# Side-chain swaps in a minibinder against an Elstera periplasmic heavy metal sensor

The target was a periplasmic heavy metal sensor from Elstera.

Target sequence: MVSVAGNLFLGGLLVGSELRRPPKPPFGPPEMMIEQLATRLSAADQAVLNGVMAEVRERFRTSRATIERAKAATADILAQEPLDLARLRQSVIEIDAQMQTVGKGITDSLVGSAEKLSPEGRAFVADLLRRPPPLPPR

Starting binder sequence: SEEEEEDEGLTEEELDRKDYEFGKDFAAYPYQKALEAAEEAGDDSEEEAYRIGAALMRLIDLAYPGLQ

Computed backbone of the complex, before any changes:
Amino acid sequence: MVSVAGNLFLGGLLVGSELRRPPKPPFGPPEMMIEQLATRLSAADQAVLNGVMAEVRERFRTSRATIERAKAATADILAQEPLDLARLRQSVIEIDAQMQTVGKGITDSLVGSAEKLSPEGRAFVADLLRRPPPLPPR
Amino acid sequence: SEEEEEDEGLTEEELDRKDYEFGKDFAAYPYQKALEAAEEAGDDSEEEAYRIGAALMRLIDLAYPGLQ
């Protein structure tokens, strides 16, 4: 039985960011956070956080190619005649699994950094996580 | 056999741009999953998922300085 969640994912994947209007961009652009990293944290804390960011970059480098291939495979399945619904469902599940693996990896990198950071370094990470922009209106 | 470290002739800057654009799509992913869950379960977790995405976006901007 094909789930409604699978259909919504494919719709979101194909449409992308539609008419959603983000709130005014927050002040505190990345330049200020980069400056705080470079000038306010010890060399040891900077090395730890630079390591986290390198892990993020490497994970995106490897995951992008994999996820691009998985999306292409889903497109190939959609083009088949007759349409194999079981294979389509599995291909969407694989994309979801890859996205979740990326998220887990980033979480693990951040959590692992907490052991190595000074209290000031941990405060920087907490600030990074703490200040979301306002949610757009419904 | 030998494989190019720069892939199919793309520069490191070009690859970083592609990875940054992927990162932006990835930051939107929690919100997309929350929308799917809300439709299926009828709950409303959109705000938390949006806040998670914003935090990811800040991390991504730190990882790719100068690409905003």

All structures and binding outcomes here were computed, not measured.

## A28Q/Y29W

The first variant carried two swaps in the binder's second helix. A28 had no steady target contact, while Y29 lay against target F9 and M99 and hydrogen-bonded to D96. Predicted affinity was higher, and both swaps were carried forward.

In a shifted pose, W29 kept the hydrogen bond and packed against target N7, D96, M99 and Q100. Its larger ring probably covered more surface while still offering a donor. Q28 found no steady partner, but neither swap was tested alone.

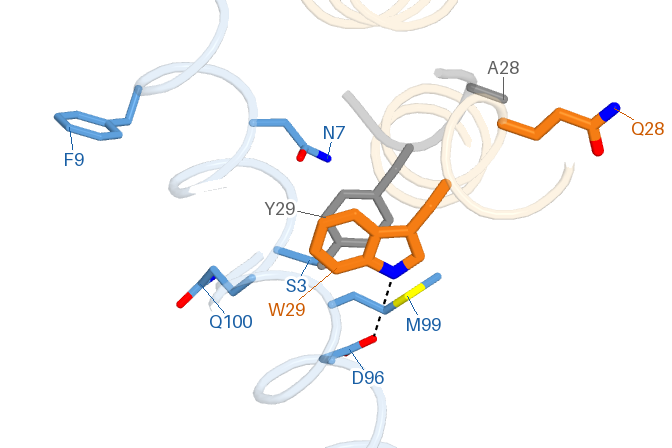
Y29W and A28Q with target D96, M99 and Q100; old side chains are gray, new ones orange and target residues blue. Dashes in these pictures mark polar contacts in a single prediction; the discussion ignores those that don't recur across predictions.

## A55R

Binder A55, in the third helix, rested on target L129. The calculation disfavored arginine here.

R55 reached target L14 and hydrogen-bonded to the L129 backbone as the pose moved. A long, charged side chain may have fitted poorly where a methyl group had sufficed.

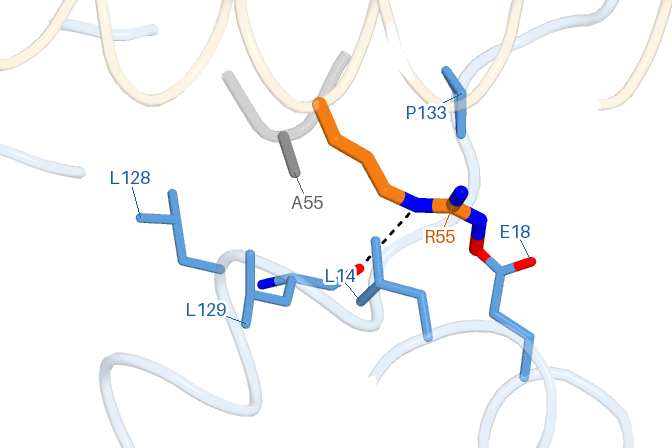
A55R with target L14, L128 and L129.

## I52V

This swap shortened binder I52, a third-helix residue lying against target G11. Predicted affinity was essentially unchanged, and isoleucine stayed.

V52 only grazed target L10, G11 and L14, suggesting that the extra carbon had contributed little.

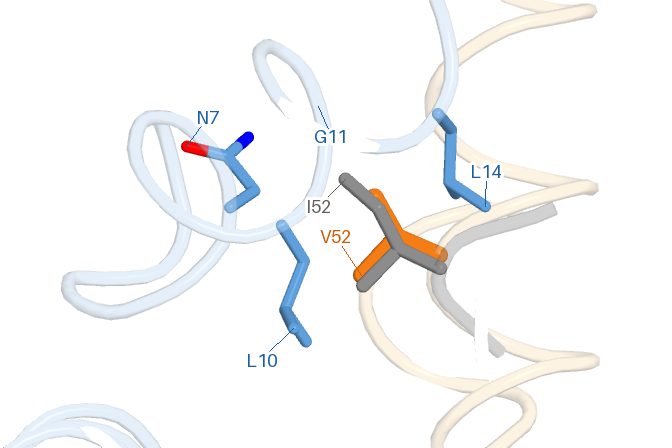
I52V beside target L10, G11 and L14.

## R58E

From the third helix, binder R58 packed against target M33, L128 and R131 and hydrogen-bonded to the backbone of L128, R131 and P132, despite sharing R131's positive charge. Reversing its charge brought a predicted loss.

E58 formed a salt bridge with target R131 and still touched L128, but the backbone bonds vanished and binder D61 and L62 lost packing. Glutamate cannot donate hydrogen bonds to backbone carbonyls, and the new charge pair apparently did not compensate.

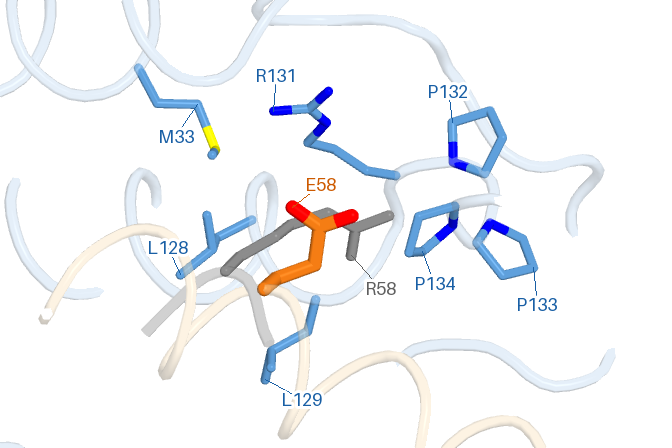
R58E among target M33, L128, R131 and P132.

## L62Y/A63I

Near the end of the third helix, binder L62 nestled among target M33, I34, M53, F124 and L128. Binder A63 touched target M53 and V56, with a backbone hydrogen bond to R57. The variant enlarging both ranked worse.

The pose shifted, and I63 kept alanine's contacts while adding packing on target R57. Y62 exchanged target M33, F124 and L128 for E35 and A38. Tyrosine may have been too bulky or polar for that hydrophobic patch, though either swap could have contributed.

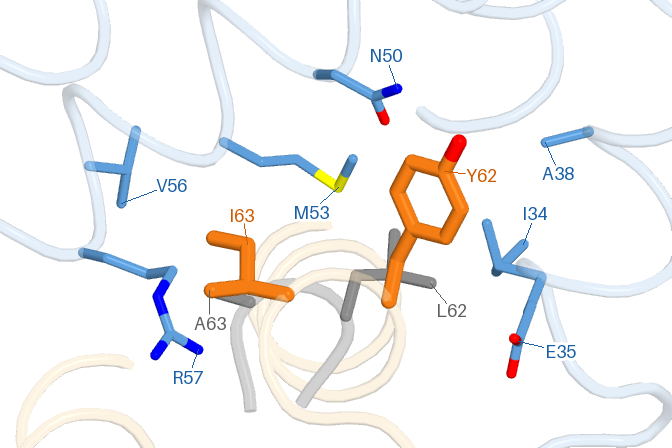
L62Y/A63I with target I34, E35, M53 and R57.

## E40L/R58K

Binder E40, in the second helix, had no steady partner, whereas R58 held the target backbone at L128, R131 and P132. Together these swaps were expected to reduce affinity.

L40 touched target M1. K58 packed against target F27 and L128 but kept only the backbone bond to L128. Positive charge alone probably could not replace arginine's broad array of hydrogen-bond donors.

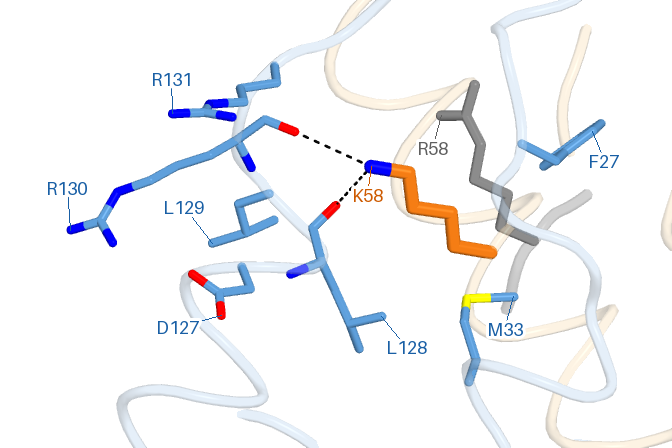
R58K with target F27, L128 and R131.

## E3P/R58E

Proline replaced binder E3, a first-helix residue without lasting target contact, and glutamate replaced the backbone-binding R58. Predicted affinity was lower.

P3 made no steady contact either. In a shifted pose, E58 touched target F27 and L128 and paired with R131. The missing backbone bonds were a likely cause, as with R58E alone.

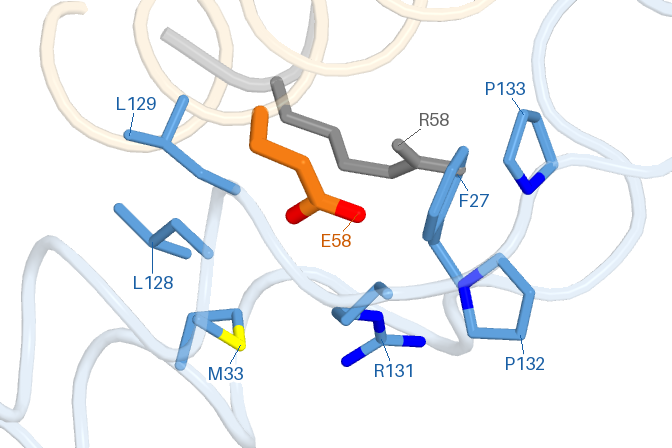
R58E with target F27, L128 and R131.

## E48S

Binder E48 sat in the third helix with no regular target partner. Serine there ranked worse.

S48 was equally unengaged. The pose moved, bringing binder R51 onto target P133 and binder L59 onto target M53, while binder A63 left target V56. These contacts did not clearly explain the result.

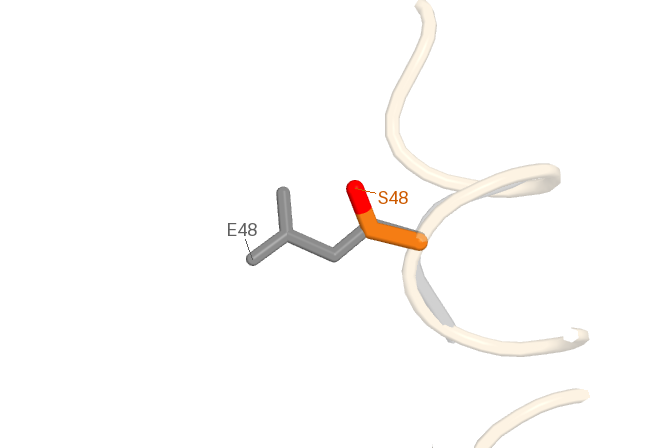
E48S, with the old binder laid onto the new pose and no target residue close enough to draw.

## E5L/L56E

Binder E5, in the first helix, lacked a steady contact, and L56, in the third, only brushed target L10. The pair of swaps was disfavored by the calculation.

L5 stayed free and E56 met target F9. As the pose shifted, binder F26 lost target I106, and target D96 lost its packing with binder W29 and its salt bridge with binder K33. A charge at a formerly hydrophobic position may have unsettled the neighboring helix.

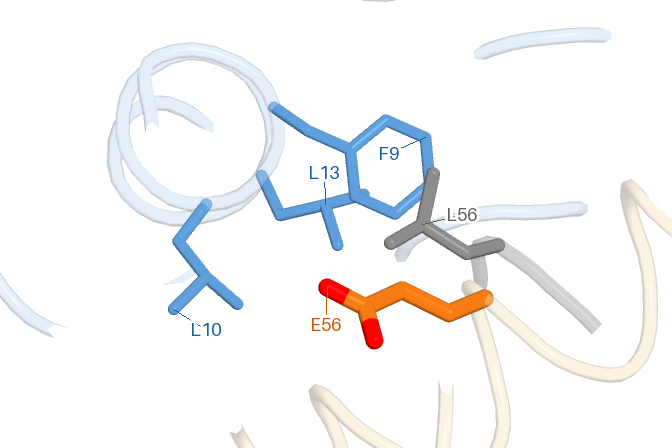
L56E near target F9, L10 and L13.

## K18P/F26V

Both swaps fell in the second helix. Binder K18 lay against the like-charged target R64, and binder F26 sat among target F60, M99, V102, G103 and I106. The predicted loss was large.

The variant could not be placed reliably on the target, so its contacts were unknown. Proline could have disrupted the helix, and valine could have left the hydrophobic site underfilled; their effects were not separated.

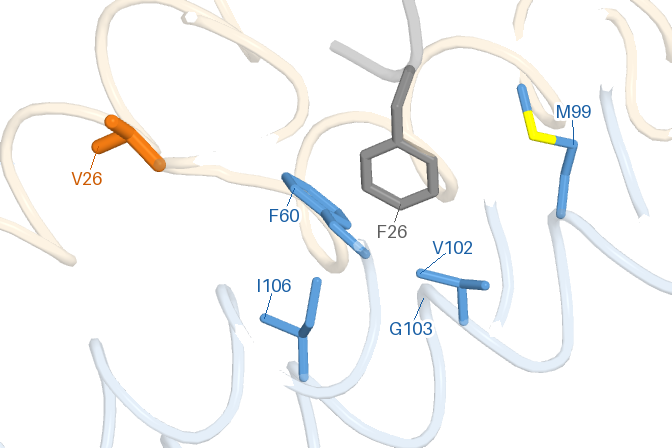
F26V laid onto the earlier design's pose, with target F60, M99, V102, G103 and I106.

## E3D/R58F

This variant shortened the unengaged binder E3 and put an aromatic ring where R58 had bonded to the target backbone. It ranked worse than the best design so far.

D3 found no partner. F58 packed against target M33 and L128 without hydrogen bonds, and in the altered pose binder L62 lost target F124 and L128. Hydrophobic bulk seemed an incomplete substitute for arginine.

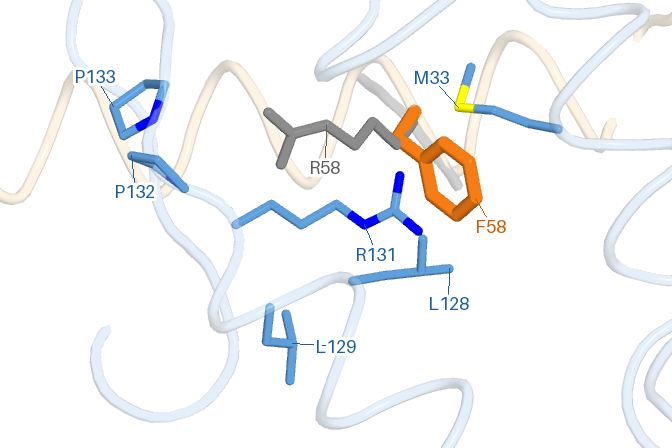
R58F with target M33, L128 and R131.

## D7E/L15E

Binder D7, in the first helix, formed a salt bridge with target R64, while binder L15, in the second, leaned on target R61. Glutamate at both positions was expected to reduce affinity.

E7 lost the bridge, while E15 formed its own to target R64 and still touched R61. The charge pair had merely moved, perhaps at the cost of leucine's better nonpolar packing.

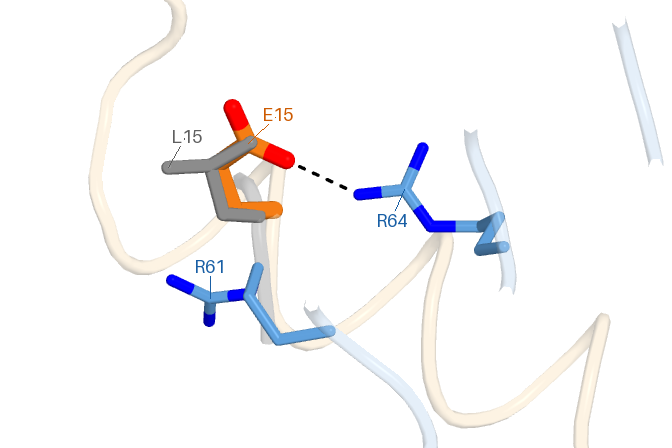
L15E beside target R61 and R64.

## L15I/R58E

Here binder L15, against target R61, became isoleucine, and R58, bonded to the target backbone, became glutamate. Predicted affinity was far lower.

I15 still touched target R61. With the pose shifted, E58 packed against target L128 and R131 and bridged to the latter, without backbone bonds. Isoleucine's weaker helix preference may have compounded that loss, but the contacts did not account for its size.

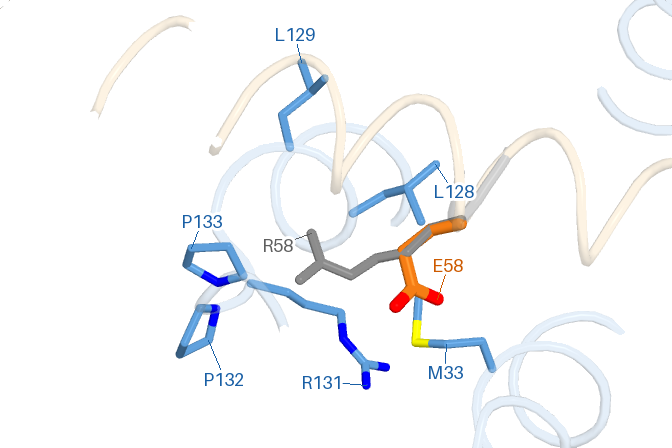
R58E near target L128, R131 and P132.

## D44K

Binder D44 lay in the loop between the second and third helices, without a steady target contact. The calculation disfavored lysine there.

K44 also lacked a partner, and binder L59 gained packing on target M53. The contacts offered no explanation for the loss.

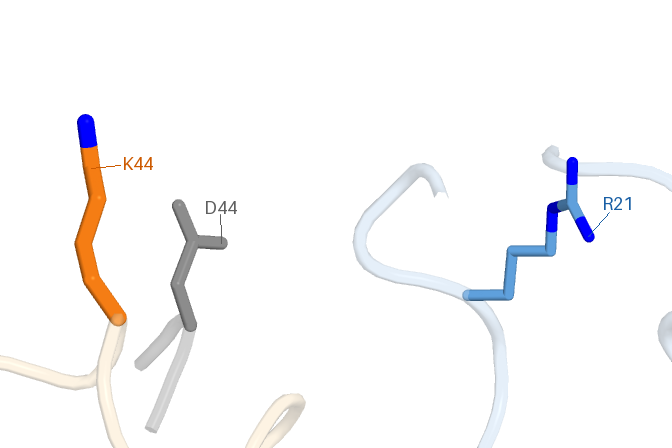
D44K with target R21.

## E5P

Proline replaced binder E5, which had no lasting hold on the target. The variant ranked about the same and was not kept.

P5 skimmed target R69. In the new pose, binder E4 touched target A65 and paired with R69, while binder A63 left target V56. These changes may have balanced out.

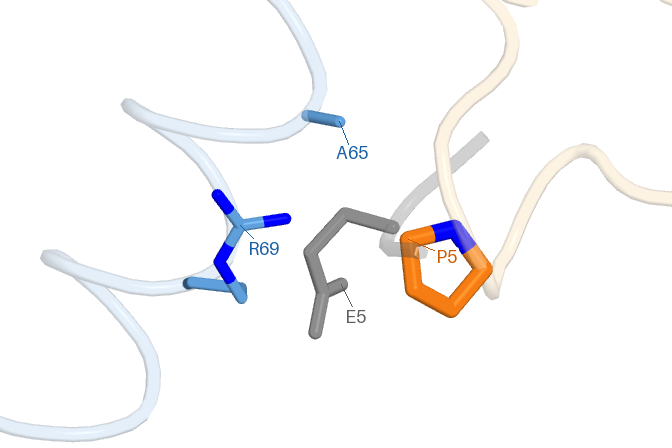
E5P near target A65 and R69.

## D44E/R58K

Two charge-preserving swaps altered the binder's unengaged loop residue D44 and its backbone-binding R58. The result was a predicted loss.

E44 made no steady contact. The pose moved, and K58 retained only packing on target L128, again suggesting that arginine's shape and donors mattered beyond its charge.

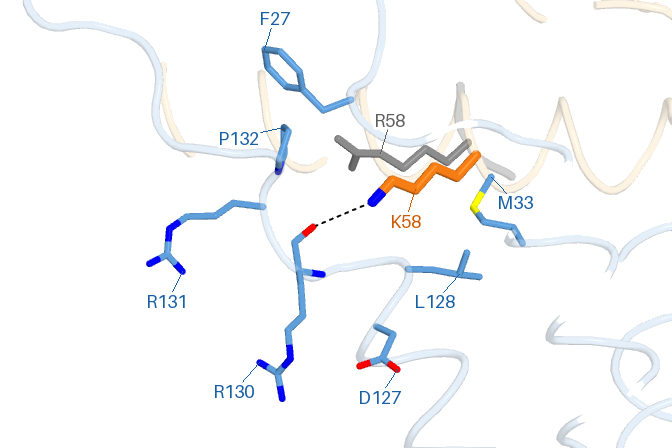
R58K among target M33, L128 and R131.

## P30L

Binder P30, within the second helix, touched target N7. Leucine was favored by the calculation, and P30L joined A28Q/Y29W in the best design so far.

L30 had no steady target contact, and binder L59, L62 and A63 each lost some packing, so the contacts did not explain the gain. Replacing proline restores a backbone hydrogen-bond donor, which may have steadied the helix carrying binder F26, W29 and K33.

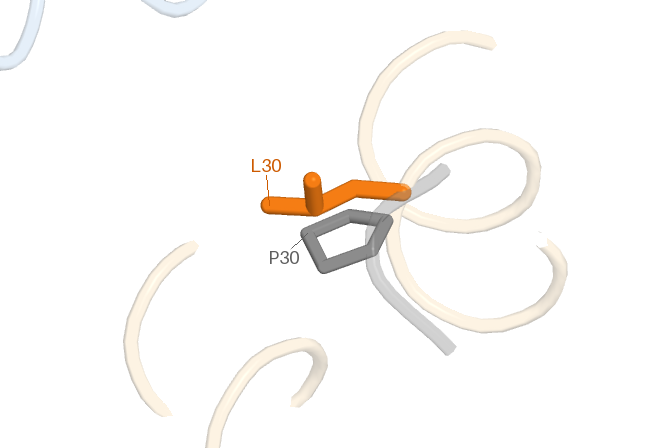
P30L, with the old binder laid onto the new pose and no target residue near enough to show.

## M57L

In the updated binder, third-helix M57 rested against target F27. Leucine left predicted affinity about level, so methionine remained.

L57 had no steady partner, implying that the contact with target F27 had been worth little.

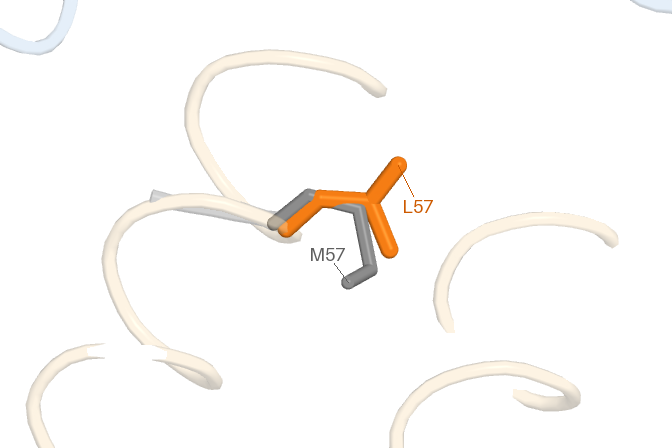
M57L, with the old binder overlaid on the new pose and no target residue within drawing range.

## G23A/R58E

Binder G23, in the second helix, made glancing contact with target F60. Binder R58 now packed against target L128 and R131 and bonded to the backbone of L128 alone. The double swap made no appreciable difference to predicted affinity and was not adopted.

In a shifted pose, A23 packed against target F60, while E58 had only a salt bridge to target R131. Alanine's packing and helix preference may have offset the loss of arginine, or arginine may have mattered less in this background.

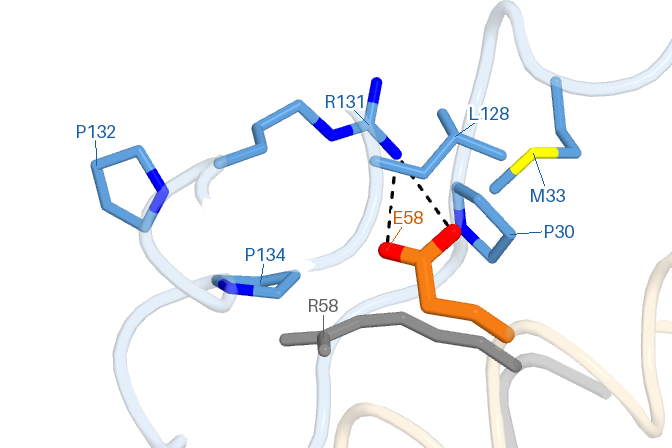
R58E with target M33, L128 and R131.

## The design carrying A28Q/Y29W/P30L

The best design overall combined A28Q/Y29W/P30L, and its predicted affinity was far higher than that of the starting binder.

Final binder sequence: SEEEEEDEGLTEEELDRKDYEFGKDFAQWLYQKALEAAEEAGDDSEEEAYRIGAALMRLIDLAYPGLQ

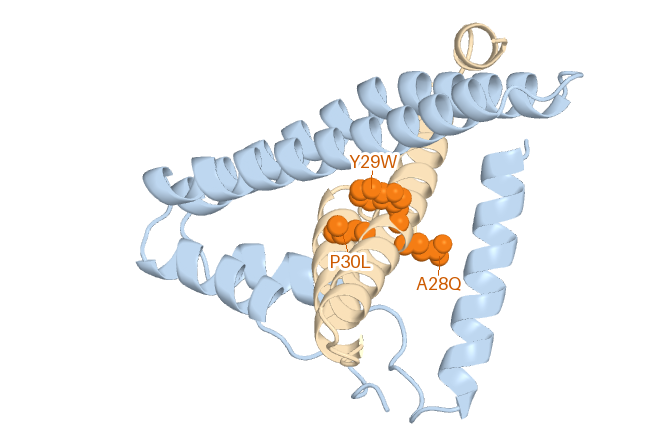
The whole final complex, with the target pale blue, the binder pale orange and the A28Q/Y29W/P30L side chains as orange spheres.

## What the predictions favored

The confidently modelled interface rested mainly on the binder's second and third helices. On the second, the predictions favored aromatic side chains: F22 and F26 against the hydrophobic surface around target F60 and M99, and W29, introduced with Q28, hydrogen-bonding to target D96. Complementary charges flanked them. Binder D7, E12, D16 and D19 paired with target R61 or R64, and binder K33 with target D96. Leucine was preferred to proline at binder position 30.

On the third helix, the favored pattern was a small residue at 55, arginine at 58 to bond with the target backbone, and nonpolar L59, I60, L62 and A63 against target M33, I34, M53, F60 and L128. Binder positions 52 and 57 tolerated conservative swaps.

The predictions argued against arginine at binder position 55, enlarging 62 and 63 together, and especially K18P/F26V. Replacing R58 was disfavored in every variant except the one with G23A in the P30L background. Even D44K and E48S, at positions without steady contacts, lowered predicted affinity, so such positions could not be assumed free to change.